Mutating a nanobody against a mycobacterial PIN domain protein

The target was a PIN domain-containing protein from Mycobacteriales, with the sequence: MSGIVFDTAAVLGWIHNHPYPQGIYWSFVEHGGIVVIPAAVLAAAEATERNRDALAVLLDAPHTLVSVLDRAAAADLGALLRRRVHSDQADMLITAAHAITEATSRGWYVLTDRAELLTQIDPKVLFDTLP

The starting binder was a 118-residue nanobody: QVQLVESGGGLVRPGGSLRLSCAASGSSISIYIMGWYRQAPGKQRELVARIFRGGATIYADSVKGRFTISRDNAKNAVYLQMNSLKPEDTAVYYCNAILLLEGVEEYWGQGTQVTVSS

Modelled complex:
């Protein structure tokens, strides 16, 4: 199964009909793949996006997976941040860490506008950069 | 405006291998989604493989595990390694470039023939 992880900017770009996140989304979905939205990323998008109907269209699509931030996921992203960033910055990096861990656990790419930040947290992360 | 020229097609026996190349000019492929399509006689053109700007790939089910798409942005080229070829892979293979910035722009090569036959 193929797939890609959407960071916050990719979710918002899709909702706003930007060609690149839309094109990537449909390329994966139409060829048997899925798009993963980490729950922490979804929370950030919910905080920003005023058009709840547009977000619901993305979330209700059959090949969109919202990955949970359960106890195991929290432990994983917490371990990543503990290894890589100063403890006083960890709270500000939860969305990035959730996207990284969801992607690396699957061997998948993150579609993002903050690749430099993701790489500082985890140099092995695979990413595709929004235009 | 990118121009695409395919090469590496030919005649091969079942079970053989071929490597297709797509040379791009006029623009850097680094900003493009690149892909390979094929069209057999009497059939519609179908996606074979696609590679995104960052390197993520998708494959048609019929070629998964046998074909590998790759890109070399420094050489401005895209490749399709085709292993374990079958008669059903016989087609004209086309290189494709898609630019998704403010709209959709799509460019095609002229095609290269691949024939898998005894």
């Amino acid at each position: 199964m193929s797939g890609i992880v959407f960071d916050t900017a990719a979710v918002l770009g899709w909702i706003h009909n930007h060609p690149y996140p839309q094109g990537i989304y449909w390329s994966f979905v139409e060829h048997g793949g899925i798009v993963v939205i980490p729950a922490a990323v979804l929370a950030a998008a919910e905080a920003t996006e005023r058009n709840r109907d547009a977000l619901a269209v993305l979330l209700d699509a059959p090949h969109t997976l919202v990955s949970v931030l359960d106890r195991a996921a929290a432990a994983d992203l917490g371990a990543l941040l503990r290894r890589r960033v100063h403890s006083d910055q960890a709270d500000m990096l939860i969305t990035a860490a959730h996207a990284i861990t969801e992607a690396t656990s699957r061997g998948w790419y993150v579609l993002t506008d903050r690749a430099e930040l993701l790489t500082q947290i985890d140099p092995k992360v695979l990413f595709d950069t929004l235009p | 405006q990118v121009q695409l020229v395919e090469s590496g097609g030919g005649l091969v026996r079942p079970g053989g291998s071929l490597r297709l190349s797509c040379a791009a000019s006029g623009s850097s492929i680094s900003i493009y989604i690149m892909g390979w399509y094929r069209q057999a006689p009497g059939k519609q053109r179908e996606l074979v493989a696609r590679i995104f700007r960052g390197g993520a790939t998708i494959y048609a089910d019929s070629v998964k595990g046998r074909f590998t798409i790759s890109r070399d942005n420094a050489k401005n080229a895209v490749y399709l390694q085709m292993n374990s070829l079958k008669p059903e892979d016989t087609a004209v293979y086309y290189c494709n470039a898609i630019l998704l910035l403010e709209g959709v722009e799509e460019y095609w090569g002229q095609g290269t023939q691949v024939t898998v036959s005894s």

Numbering runs sequentially along each chain, not by an antibody scheme. Every structure and every effect on binding came from computation rather than experiment.

The starting design, the first baseline, lay along a target helix spanning Pro19 to His31. In its CDR2, Phe52 packed on the target's Ile24, Ser27 and Phe28, Ile58 met Ser27, Phe28 and His31, and Arg50 hydrogen-bonded to Ser27. Binder residues 53 to 56 reached the target's Tyr109, Asp128 and Thr129. Ile33 in CDR1 and Leu100 in CDR3 both touched the target's Tyr20.

Mutant 1. Following mutation of leucine 100 to valine and leucine 101 to lysine, the target was predicted to be bound far worse than by the baseline. These CDR3 leucines had covered the target's Pro19, Tyr20 and Gly23, and its Pro131, respectively, and the mutant could not be placed reliably. Valine's shorter reach or lysine's charge may have spoiled this nonpolar packing.

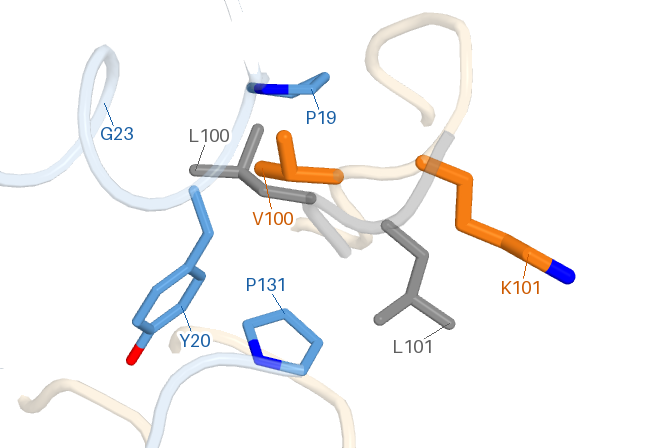
Leucine 100 to valine and leucine 101 to lysine near Pro19, Tyr20, Gly23 and Pro131, with old side chains gray, new ones orange and target residues blue. These views use one predicted model apiece and draw its polar contacts as dashes; some don't hold up in repeat predictions, and the text doesn't count them.

Mutant 2. Here phenylalanine 52 to methionine, with leucine 100 to glycine, lowered predicted binding. Met52 kept only the target's Ile24, losing Ser27 and Phe28, while Gly100 scarcely reached the helix. The target's Pro131 exchanged the binder's Leu101 for Arg53. Both mutations removed hydrophobic contact, so either could have been responsible.

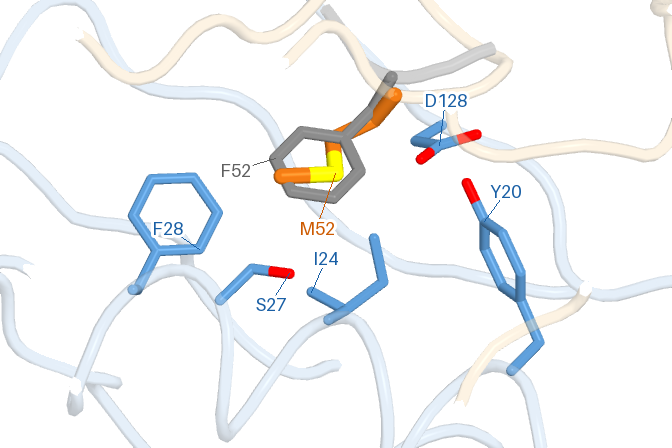
Phenylalanine 52 to methionine among the target's Tyr20, Ile24, Ser27 and Phe28.

Mutant 3. The variant combining isoleucine 98 to leucine with leucine 100 to phenylalanine was expected to bind far more weakly than the baseline. No dependable pose emerged. Ile98 had made no steady contact with the target, but could have supported CDR3. At position 100, a rigid ring may have fitted poorly against the target's Pro19, Tyr20 and Gly23.

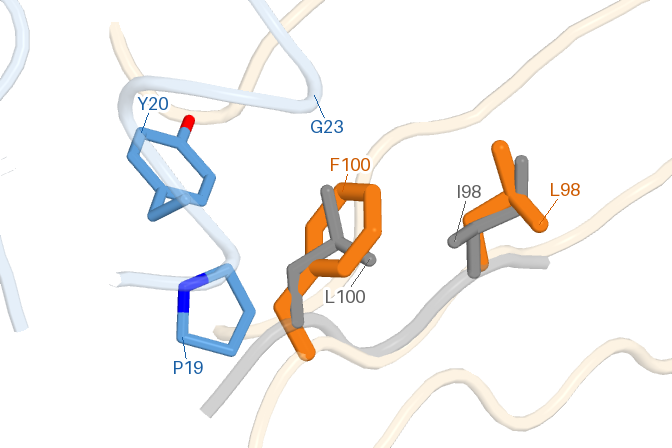
Isoleucine 98 to leucine and leucine 100 to phenylalanine, with the target's Pro19, Tyr20 and Gly23.

Mutant 4. Checked in silico, glycine 55 to tyrosine with leucine 100 to phenylalanine looked like a large downgrade, again without a credible pose. The backbone of Gly55 had hydrogen-bonded to the target's Tyr109, and a bulky ring might have disturbed that part of CDR2. Phe100 had now appeared in two such mutants, which made it suspect, although it was never tested alone.

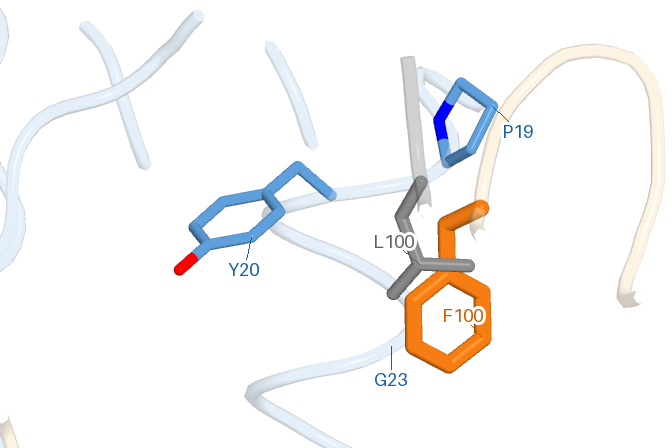
Leucine 100 to phenylalanine beside the target's Pro19, Tyr20 and Gly23.

Mutant 5. After arginine 50 to lysine and glycine 55 to asparagine, modelled binding fell below the baseline's. Lys50 still hydrogen-bonded to the target's Ser27, and the Asn55 backbone to Tyr109, so the contacts did not explain the decline. Arginine's broader hydrogen-bonding group or glycine's flexibility may have mattered.

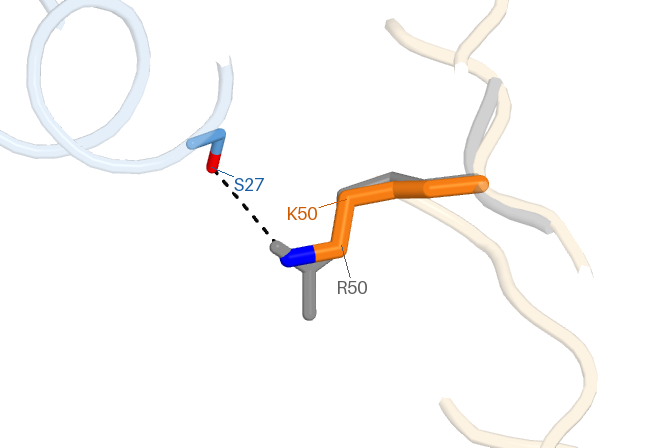
Arginine 50 to lysine next to the target's Ser27.

Mutant 6. Isoleucine 33 to valine raised predicted binding. Both side chains packed on the target's Tyr20, so no new contact accounted for the gain. Valine keeps isoleucine's branched, hydrophobic character with one carbon fewer, and perhaps sat more comfortably against the ring. This mutant became the baseline.

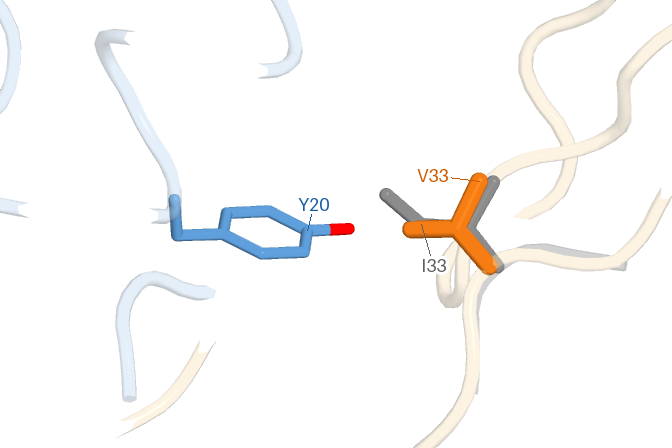
Isoleucine 33 to valine against the target's Tyr20.

Mutant 7. The glycine 54 to lysine variant was expected to bind on a par with the baseline. The backbone hydrogen bond from position 54 to the target's Asp128 gave way to packing on that residue. Meanwhile the binder's Arg53 gained a salt bridge to Asp128 and a hydrogen bond to Thr129. Gains and losses apparently balanced, and Gly54 was retained.

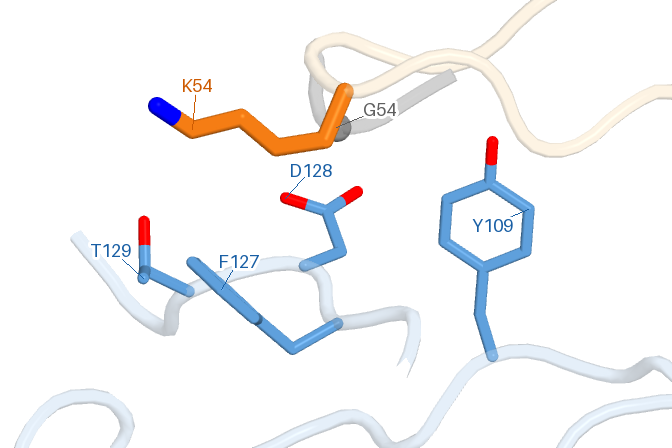
Glycine 54 to lysine near the target's Tyr109, Phe127, Asp128 and Thr129.

Mutant 8. In the model, tyrosine 59 to glycine made little difference to binding. This CDR2 position only grazed the target's His31, before and after, so the ring probably contributed little to the interface. The baseline stood.

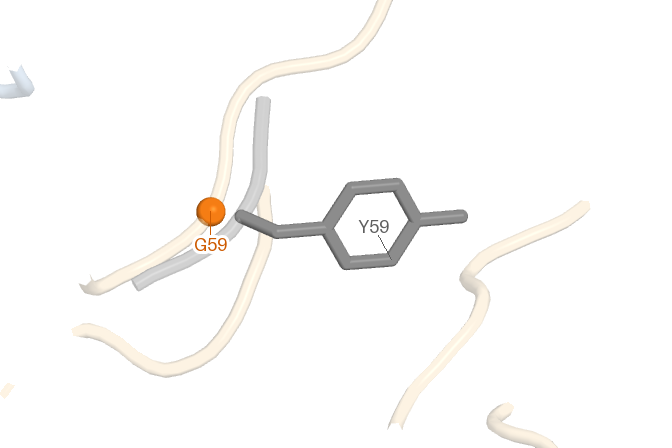
Tyrosine 59 to glycine, with no target residue close enough to draw.

Mutant 9. Following isoleucine 58 to alanine and leucine 100 to isoleucine, predicted binding was far worse, and the pose became uncertain. Alanine offers little to replace the packing of Ile58 on the target's Ser27, Phe28 and His31. Isoleucine branches nearer the backbone than leucine, and may have suited Pro19 and Tyr20 less well. The two effects could not be separated.

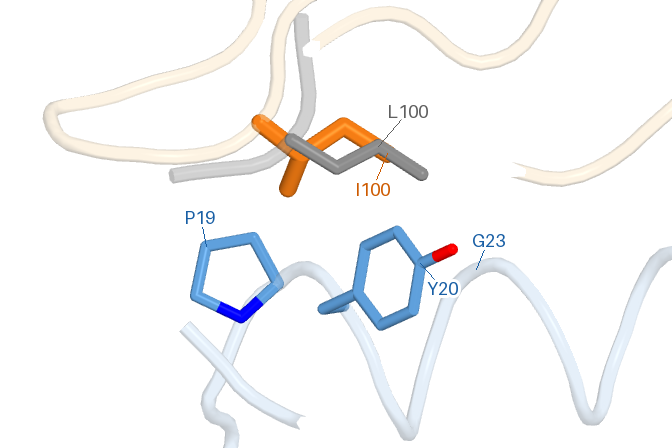
Leucine 100 to isoleucine, laid onto the earlier design's pose, with the target's Pro19, Tyr20 and Gly23.

Mutant 10. Here isoleucine 58 to valine, with leucine 100 to methionine, raised computed binding. Val58 kept the target's Ser27 and Phe28 but gave up His31. Met100 touched Gly23 as well as Pro19 and Tyr20, plausibly because its flexible, unbranched chain could follow the helix surface. Elsewhere, the binder's Phe52 gained packing on Tyr20, Ala56 reached Phe28, and framework Lys64 hydrogen-bonded to the His31 backbone. Neither mutation could be credited alone, and both joined Val33 in the new baseline.

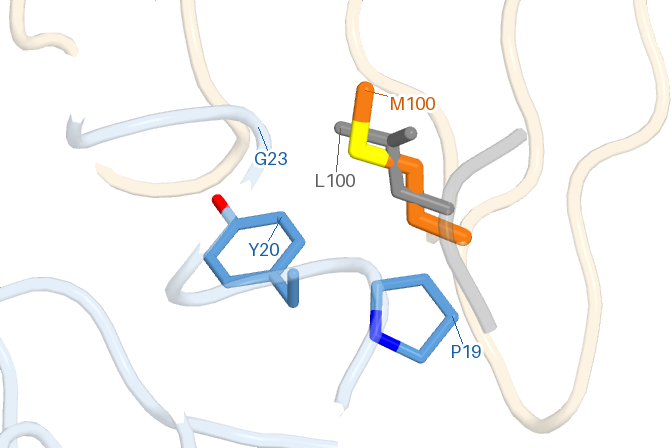
Leucine 100 to methionine beside the target's Pro19, Tyr20 and Gly23.

Mutant 11. The variant with phenylalanine 52 to arginine and alanine 56 to leucine was expected to bind far more weakly, and had no reliable pose. Phe52 had by now been resting on the target's Tyr20, Gly23, Ile24 and Ser27, a largely nonpolar patch ill suited to a charge. Leucine may also have been too large where Ala56 met the target's Phe28 and Tyr109.

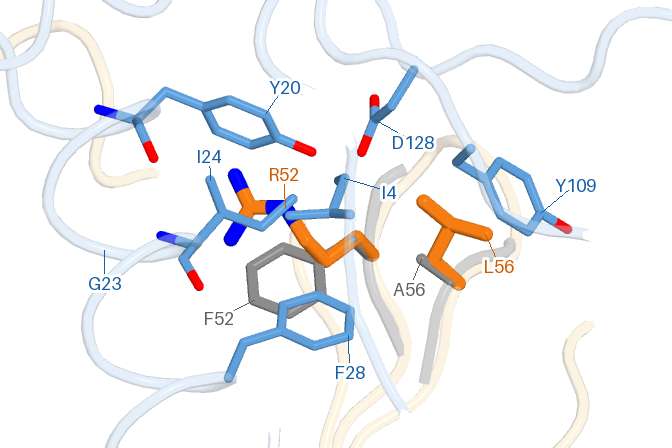
Phenylalanine 52 to arginine and alanine 56 to leucine, laid onto the earlier design's pose, near the target's Tyr20, Ile24, Phe28 and Tyr109.

Mutant 12. Checked in silico, tyrosine 59 to alanine left binding about even. Ala59, like tyrosine, hardly met the target's His31, although neighbouring Val58 now packed on it. As with glycine, removing the ring seemed to cost little, and the baseline was kept.

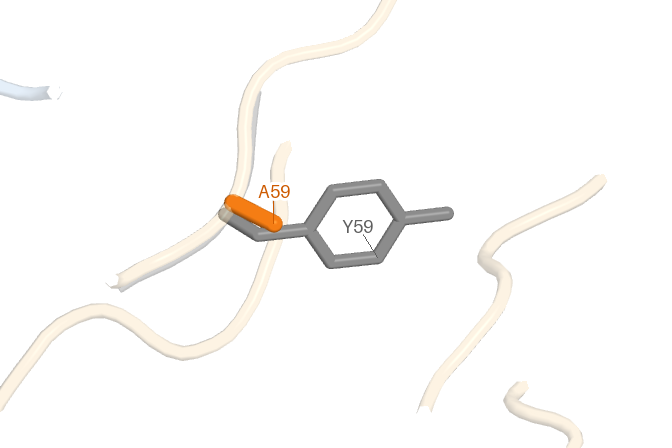
Tyrosine 59 to alanine, with no target residue near enough to show.

Mutant 13. After phenylalanine 52 to tyrosine and tyrosine 59 to histidine, the target was predicted to be bound far worse, in no well-defined pose. Position 59 lay at the rim, near the target's His31, and had tolerated two substitutions. Suspicion therefore fell on position 52, whose ring had pressed against the target helix.

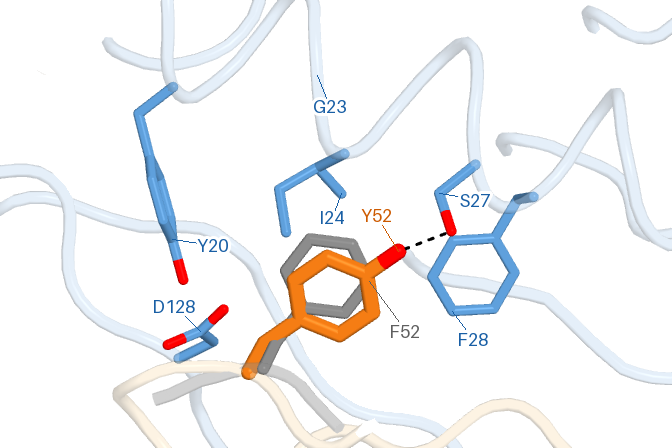
Phenylalanine 52 to tyrosine among the target's Tyr20, Gly23, Ile24 and Ser27.

Mutant 14. Phenylalanine 52 to tyrosine alone sharply lowered predicted binding and left no trustworthy pose. One added hydroxyl was thus sufficient. Phe52 had fitted against the target's Tyr20, Gly23, Ile24 and Ser27, where the hydroxyl presumably lacked either room or a hydrogen-bonding partner.

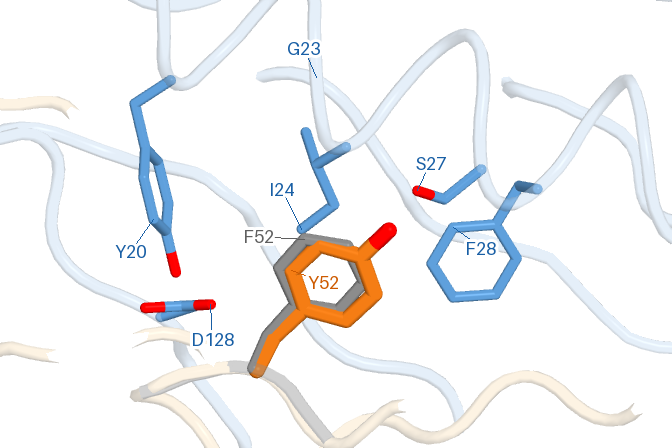
Phenylalanine 52 to tyrosine, laid onto the earlier design's pose, with the target's Tyr20, Gly23, Ile24 and Ser27.

Mutant 15. The variant pairing phenylalanine 52 to tyrosine with glycine 54 to histidine was expected to bind far more weakly than the baseline. It too could not be placed with confidence. Histidine might have disturbed the backbone hydrogen bond from Gly54 to the target's Asp128, but Tyr52 alone had already caused such a drop. His54 evidently did not rescue it.

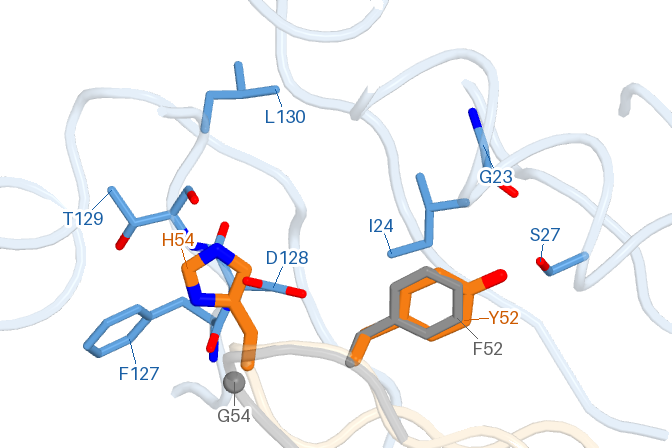
Phenylalanine 52 to tyrosine and glycine 54 to histidine, laid onto the earlier design's pose, near the target's Ile24, Ser27, Asp128 and Thr129.

Mutant 16. In the model, arginine 53 to glutamine with glycine 55 to glutamine looked like a downgrade. Gln53 kept its packing and backbone hydrogen bond with the target's Tyr20, but lost the bond to the Thr129 backbone. Where Gly55 had only brushed the target's Tyr109, Gln55 packed on it and made backbone hydrogen bonds to Tyr109 and Asp128. The binder's Ala56 traded Phe28 for Asp128, and Val58 gained His31. The added contacts did not compensate, perhaps because arginine's reach and charge near Asp128, or glycine's flexibility, were worth more.

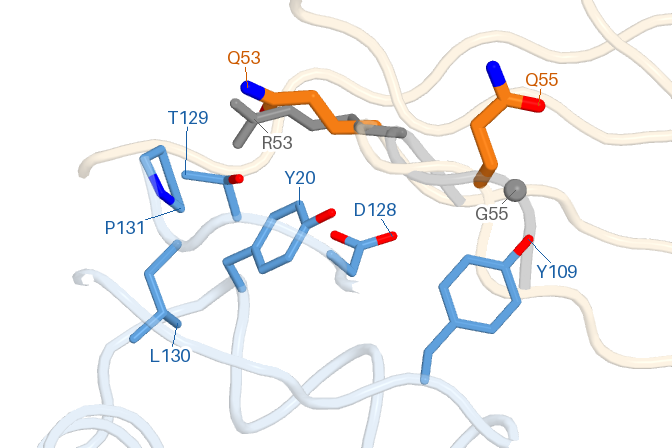
Arginine 53 to glutamine and glycine 55 to glutamine near the target's Tyr20, Tyr109, Asp128 and Thr129.

The best design was mutant 10, carrying Val33, Val58 and Met100. It had a confidently modelled interface and was predicted to bind far better than the starting design. Its sequence was: QVQLVESGGGLVRPGGSLRLSCAASGSSISIYVMGWYRQAPGKQRELVARIFRGGATVYADSVKGRFTISRDNAKNAVYLQMNSLKPEDTAVYYCNAILMLEGVEEYWGQGTQVTVSS

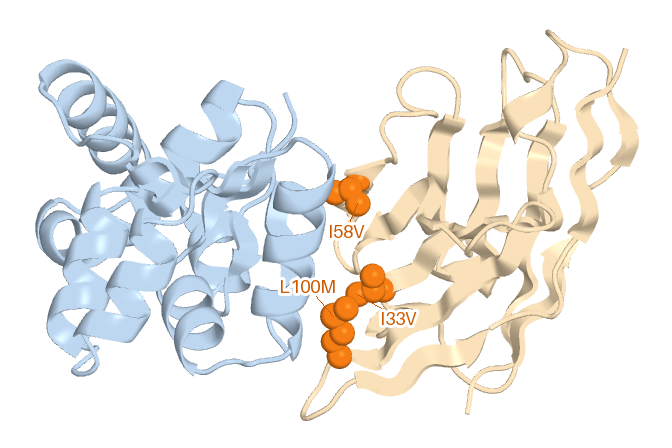
The final complex, with the target pale blue, the binder pale orange and the side chains that differ from the start as orange spheres.

For this target, the predictions favored closely fitted hydrophobic side chains along the helix. Phenylalanine at binder position 52 covered the target's Gly23 and Ile24, and valine at 33 was preferred to isoleucine against Tyr20. Valine at 58, over Ser27 and Phe28, and methionine at 100, over Pro19, Tyr20 and Gly23, were favored as a pair. Around this core, the preferred binder kept Arg50 and Arg53 for hydrogen bonds to Ser27 and Thr129, small residues at 55 and 56 near Tyr109, and Leu101 on Pro131. Position 54 accepted lysine, and 59 needed no large side chain.

The clearest thing to avoid was tyrosine at 52. With less certainty, because they were tested only in combination, the predictions also disfavored methionine or arginine at 52, alanine at 58, larger residues at 55 and 56, and glycine, valine, isoleucine or phenylalanine at 100.